An isoleucine flanked by two arginines sits on a strand of the target, an SH3 domain-containing protein from Notoacmeibacter sp., and marks the site addressed here by a 76-residue minibinder. All structures and binding outcomes are computed, and none has been tested experimentally.

Target sequence: MIRLAATGVLAAALSASLMPLARAGEDVTCLRVVHVAAGDALNLRLDPDADARVVDRMAPGRHGLIRKMDVCTPQGIKASRQWCRVSHMEGGRIRIGWVKRHFIAPVPCPAAARG

Starting binder sequence: MTKEEALEIIARILREGRYTPVNEPVEITLREAEAVRIIYENPELYEELSEEEKKVHDEYVKLLRKIGLLSGFKSQ

Modelled complex:
């Protein structure tokens, strides 16, 4: 939680004060692959289009860390039809691209991913 | 990673043509991310960059902020 105090380094033990400060790591959402068969993988694509070039593959239960980068688009349509820009960190590399929102679900980020 | 290694990594990215101001990189290595962070945290290193290297660095800072690997606004 970000404080308005002059120094935010150590605001004492102010537990459970208020948590809607989305500007800090609160906007970083970790994701897991869903609705993909265990022998298959979710394609990470260069553009938000099912025919776009595949730049990475993310197997359910065996992928690296996936993070959402922005709100999914286009807004105002059925959520399952939206595309989300994500990053996938695995093997010392981070790849960025697009996936259909239908195939991802939020999960708590692992402690190593929290800043 | 040393400060000299961080400066060399930015120079390499520019030399290799992997990123331009009109494109976003689709891949970054963790070593490259570390180099950007070191320069971001050490303004004297930023001043050692050429003008073109500064442009590369600035775009990678924006990218790392979007993916959560670099904190947002730094104080003065």

Binder V26 and I28 form backbone hydrogen bonds with target I96 and I94, while binder E24 and E27 form salt bridges with target arginines. Helical binder residues L30, L63, K66 and I67 pack against the site. Each design is compared with the template, the best binder so far. Substitutions always refer to the binder.

The E27G/I28Y/L63I design's predicted affinity sinks far below the template's. In the template, strand residue E27 pairs with target R93 and R95, I28 packs on target I94, and L63 on target I96. The design has no reliable pose, so the loss cannot be assigned, although glycine removes the charge and tends to destabilize strands.

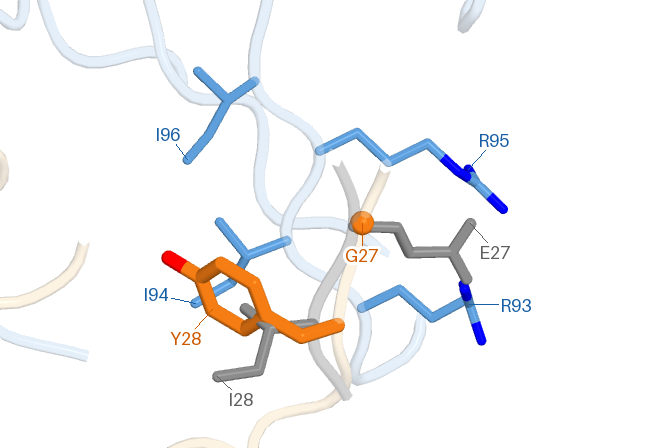
E27G and I28Y beside target R93, I94, R95 and I96, with old side chains gray, new ones orange and target residues blue. Here and below, any dashes link polar atoms that lie close in one sampled model; the discussion ignores those that don't recur across predictions.

If E24L, E27K and L69V are applied, binding is predicted to drop sharply. Loop residue E24 had paired with target R85, while L69 only grazed target R67 and I94. No dependable pose emerges. Removing both acids and placing lysine opposite arginines plausibly spoils the charge match.

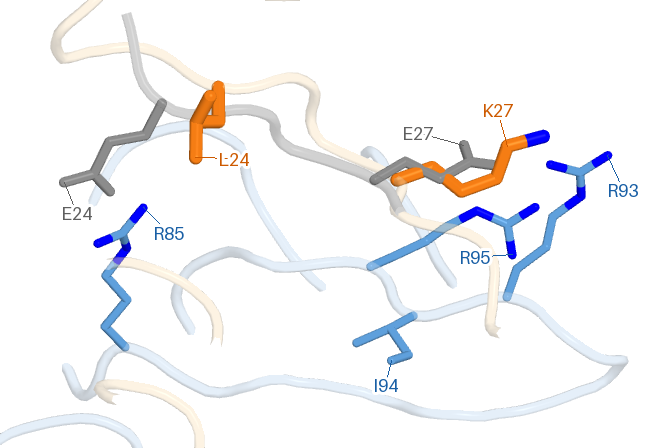
E24L and E27K, laid onto the template's pose, near target R85, R93 and R95.

The P25N/V26W/E27Q design is predicted to bind less strongly than the template. W26 keeps the loop's backbone bond and adds packing on target L46, V55 and R95, but the pose shifts. Q27 offers a hydrogen bond to target R95 in place of salt bridges, E24 loses target R85, and N25 has no stable contact. The added packing apparently fails to compensate.

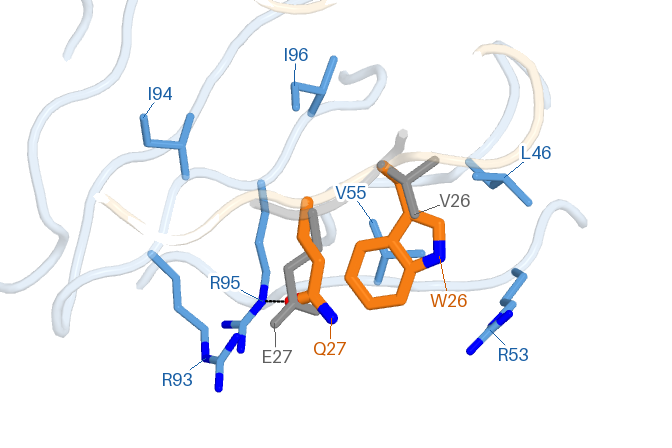
V26W and E27Q with target L46, V55, R93 and R95.

The E27W/K66I/L69W design's expected affinity falls below the template's. K66 had packed on target M69 near the like-charged R85. Isoleucine removes that potential repulsion, but tryptophan removes the acid at 27, and without a trustworthy pose the contributions remain unresolved.

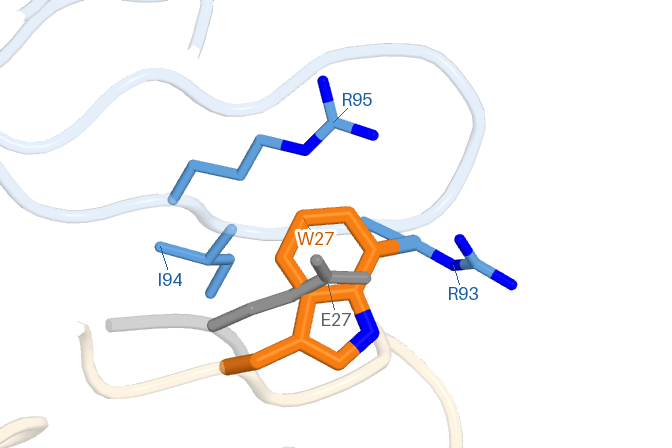
E27W beside target R93, I94 and R95.

If L30K is applied, predicted binding goes down. L30, in the second helix, packs on target M89, G92 and I94 and forms a backbone hydrogen bond with G92. The lysine design cannot be placed confidently, suggesting that charge suits this nonpolar patch poorly.

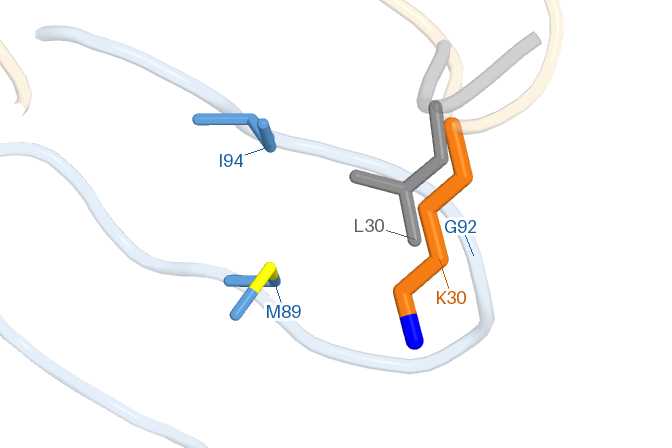
L30K beside target M89, G92 and I94.

The L30D/A35I/L69P design is expected to bind far less strongly than the template, and it has no reliable pose. A35 had no stable target contact and L69 very little. Aspartate on the nonpolar patch is a plausible cause, though the other substitutions could disturb the binder's fold.

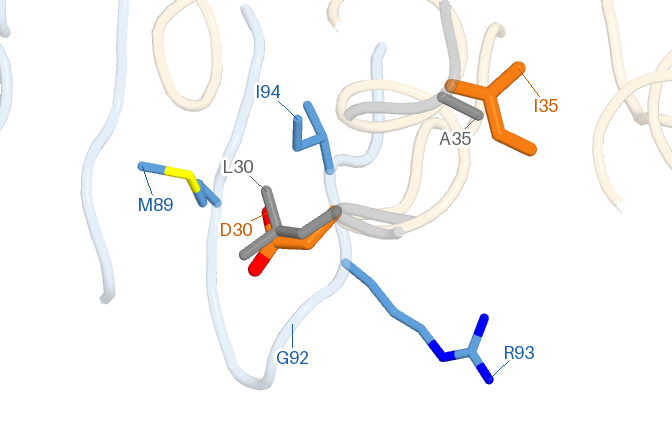
L30D and A35I, laid onto the template's pose, with target M89, G92 and I94.

The E24D design's predicted affinity rises above the template's. Both acids form a salt bridge with target R85, so the contacts do not explain the gain; the shorter side chain may hold its charge with less flexibility. This design becomes the template.

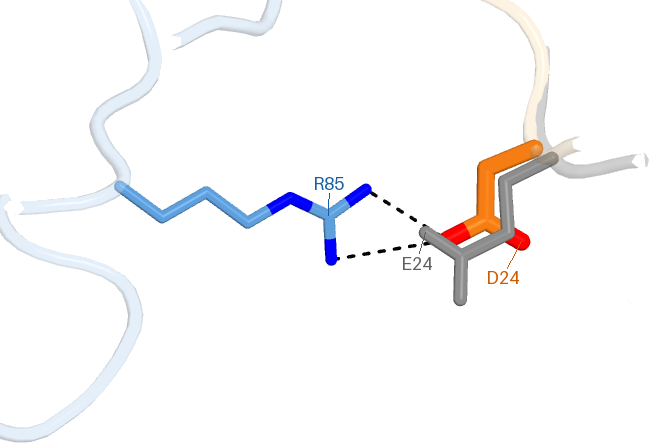
E24D beside target R85.

If L30D is applied alone, binding is predicted to go down steeply. D30 retains the backbone bond and packing with target G92 but loses target M89 and I94. Together with the lysine result, this suggests that the position needs a nonpolar side chain.

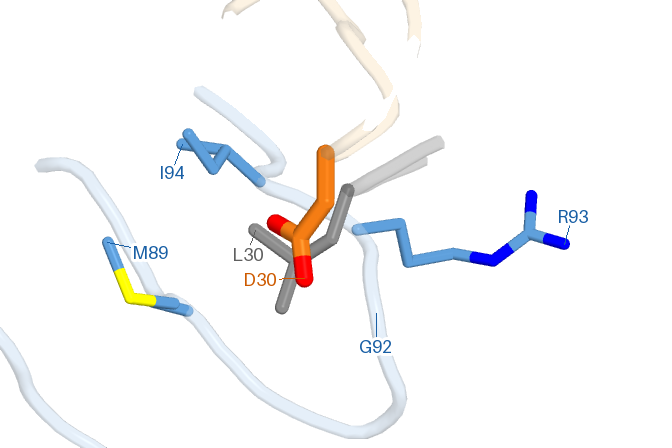
L30D with target M89, G92, R93 and I94.

The L63G/I67V/L69Q design is modelled as binding much less strongly than the template. In the fourth helix and following loop, L63 had packed on target I96, I67 on target M69, S87 and I94, and L69 on I94. All three substitutions reduce nonpolar surface, which may explain why no dependable pose is found.

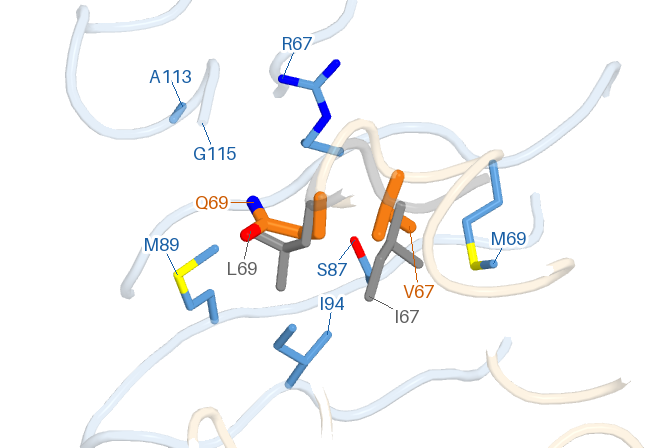
I67V and L69Q near target R67, M69, S87 and I94.

The I67V design's computed affinity sinks below the template's. Valine keeps the backbone hydrogen bond to target R67 and the packing on target M69, but no longer reaches S87 or I94. Isoleucine's extra carbon apparently fills useful space.

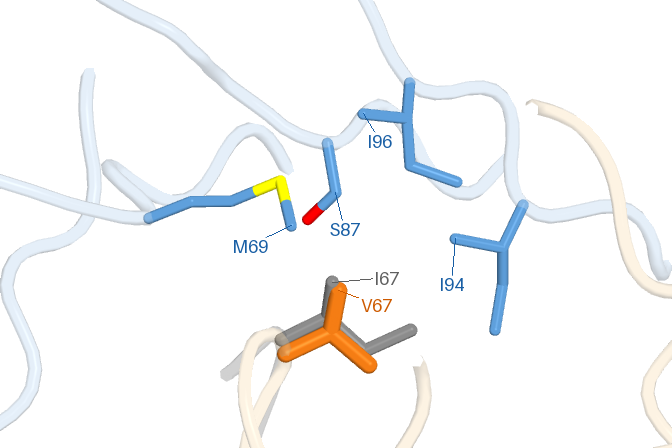
I67V with target M69, S87, I94 and I96.

If I28R and T29K are applied, predicted binding falls sharply. I28 had both bonded to and packed on target I94, while T29 only brushed target G92 and R93. The pose is uncertain, but added positive charge beside an arginine-rich strand is likely to be unfavorable.

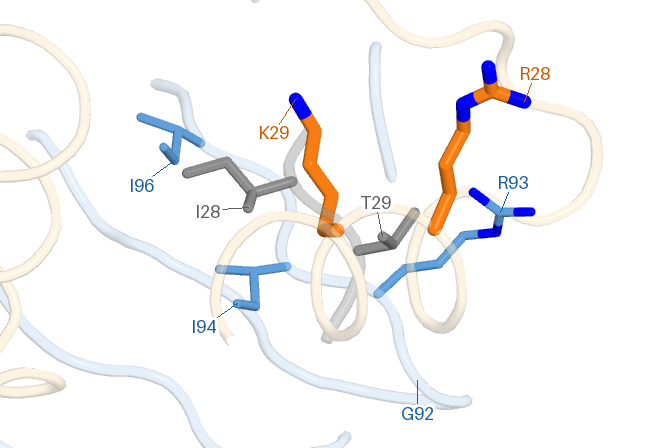
I28R and T29K, laid onto the template's pose, beside target G92, R93 and I94.

The E27A design is predicted to bind far less strongly than the template. Alanine gives up the salt bridges and packing with target R93 and R95, leaving only marginal contact with I94 and R95. This single substitution points to the acidic side chain as a major contributor.

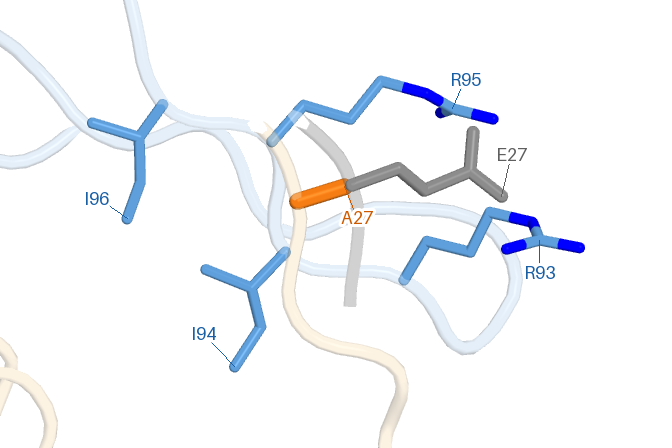
E27A beside target R93, I94, R95 and I96.

The V26A/I28F/K66L design's expected affinity drops below the template's. The backbone bonds to target I96 and I94 persist, F28 packs on I94, and L66 keeps target M69 without the like charge near R85. These contacts do not explain the decline, although two β-branched residues, which favor extended backbones, are lost.

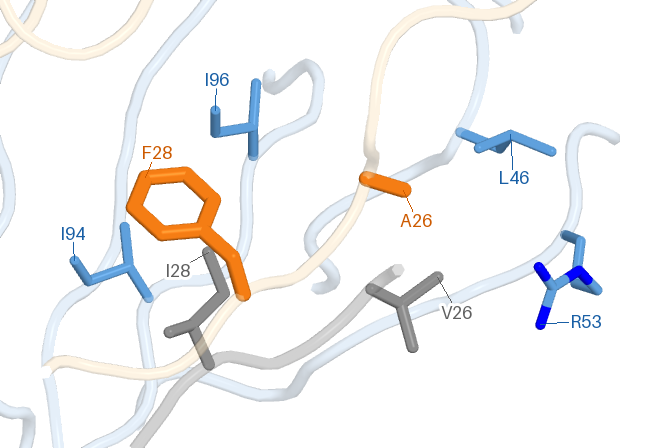
V26A and I28F with target L46, I94 and I96.

If I67F is applied, binding is expected to go down substantially. Phenylalanine retains isoleucine's contacts and adds target I96, so lost contacts cannot account for the result. The ring may fit poorly, which, alongside the valine result, suggests a narrow size preference.

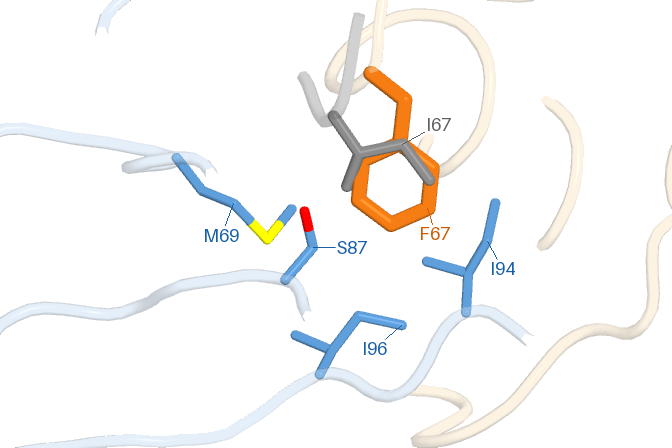
I67F with target M69, S87, I94 and I96.

The T2S/V26N/L30E design is predicted to bind much less strongly than the template and lacks a credible pose. T2 had no stable target contact, and V26 bonded to target I96 through its backbone. Glutamate again puts charge at 30, a likely liability, though its effect is not isolated.

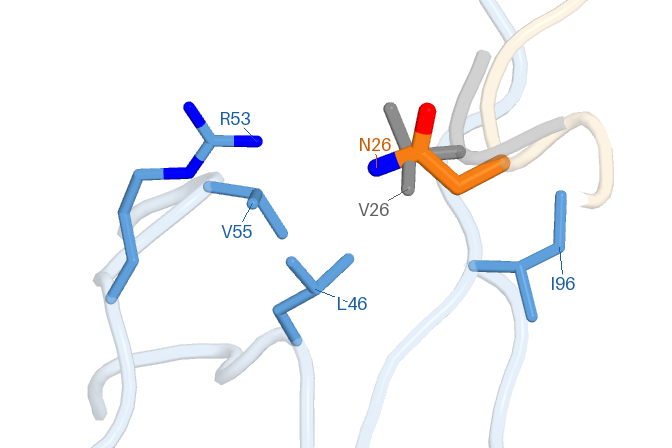
V26N near target L46, R53, V55 and I96.

The P25A/L63A design's modelled affinity sinks far below the template's. Position 25 contacts the target only marginally before and after, but A63 merely grazes target M69 and I96, where leucine packed on I96. D24 also loses its salt bridge with target R85. Reduced packing and a looser loop could both contribute.

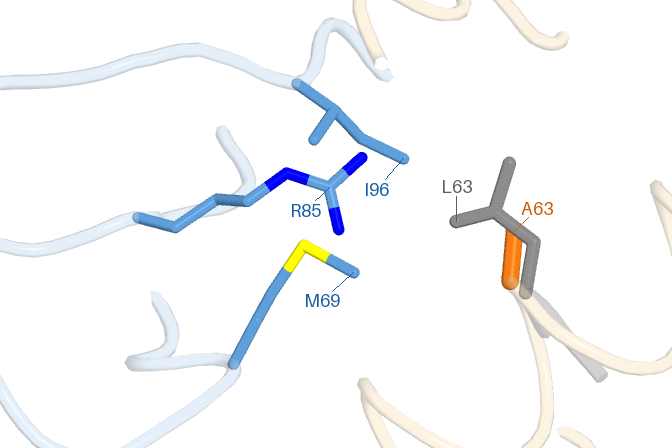
L63A with target M69, R85 and I96.

If L63I, G68Q and L69F are applied, predicted binding goes up. Q68 packs on target V28, whereas glycine only brushed target A113 and G115. I63 and F69 make lighter contact than the leucines did, and binder I28 stops packing on target I94. The new glutamine contact may help, but no substitution can be credited individually. All three enter the template.

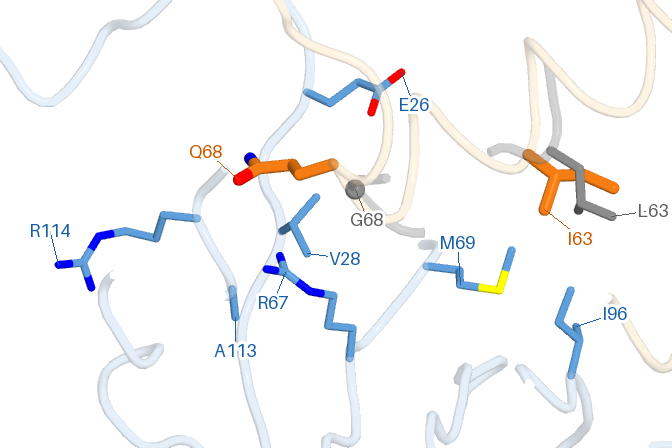
G68Q and L63I with target V28, R67, M69 and I96.

The E27D/L30V design is predicted to bind more strongly than the template. D27 forms salt bridges with target R93 and R95, whereas E27 in this template bridges only R95. V30 loses target I94 but keeps M89 and G92, and binder V26 gains packing on target I96. Both substitutions preserve their position's chemistry in a shorter side chain, and they are carried forward together.

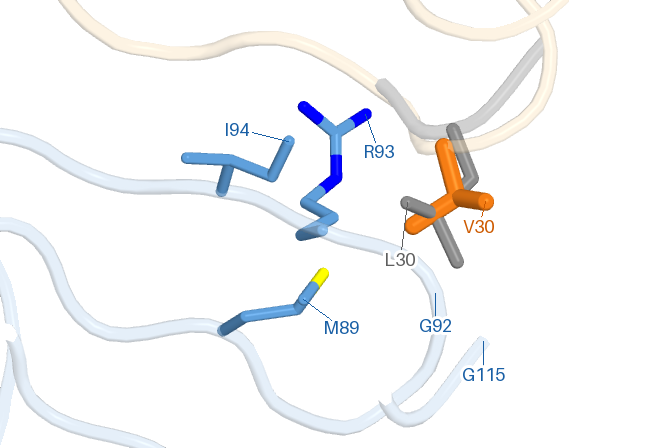
L30V with target M89, G92, R93 and I94.

The F69L design's predicted affinity falls below the template's. Either residue packs on target I94 in this background. With leucine, binder I28 regains I94 and Q68 contacts target D27, but binder V30 loses target M89 and I67 loses I94. Phenylalanine may therefore help by positioning its neighbors, and it is retained.

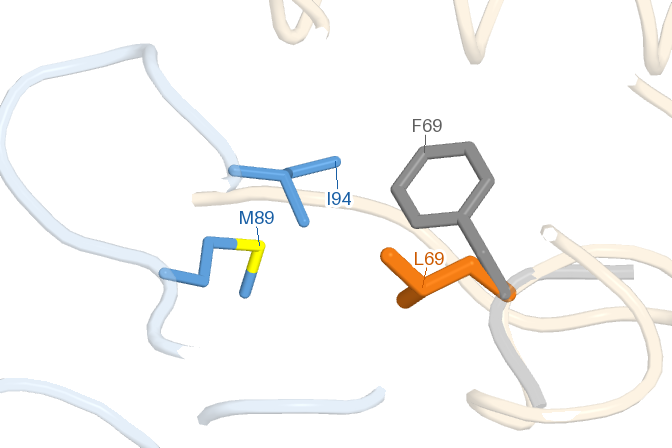
F69L beside target M89 and I94.

The best design overall carries E24D, E27D, L30V, L63I, G68Q and L69F. It has a confidently modelled interface and is predicted to bind far more strongly than the starting binder.

Final binder sequence: MTKEEALEIIARILREGRYTPVNDPVDITVREAEAVRIIYENPELYEELSEEEKKVHDEYVKILRKIQFLSGFKSQ

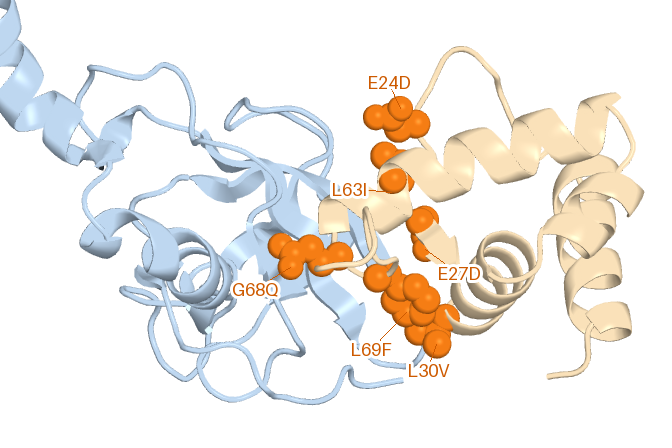
The final complex, with the target pale blue, the binder pale orange and side chains that differ from the start as orange spheres.

The predictions favor a binder that pairs with the target's strand through backbone bonds, from binder 26 to I96 and from 28 to I94, and meets its arginines with acids. Aspartate is preferred at 24, opposite target R85, and an acid at 27 faces target R93 and R95. Position 30 calls for an aliphatic side chain against target M89 and G92. Isoleucine suits 67 better than valine or phenylalanine, packing on target M69, S87 and I94. Phenylalanine is favored over leucine at 69, and glutamine at 68 hydrogen-bonds to target R67 in the final model.

The predictions argue against charge at 30 and loss of the acid at 27. Less certainly, because the evidence comes from combined substitutions, they also disfavor basic residues along the binder's strand and very small residues at 63.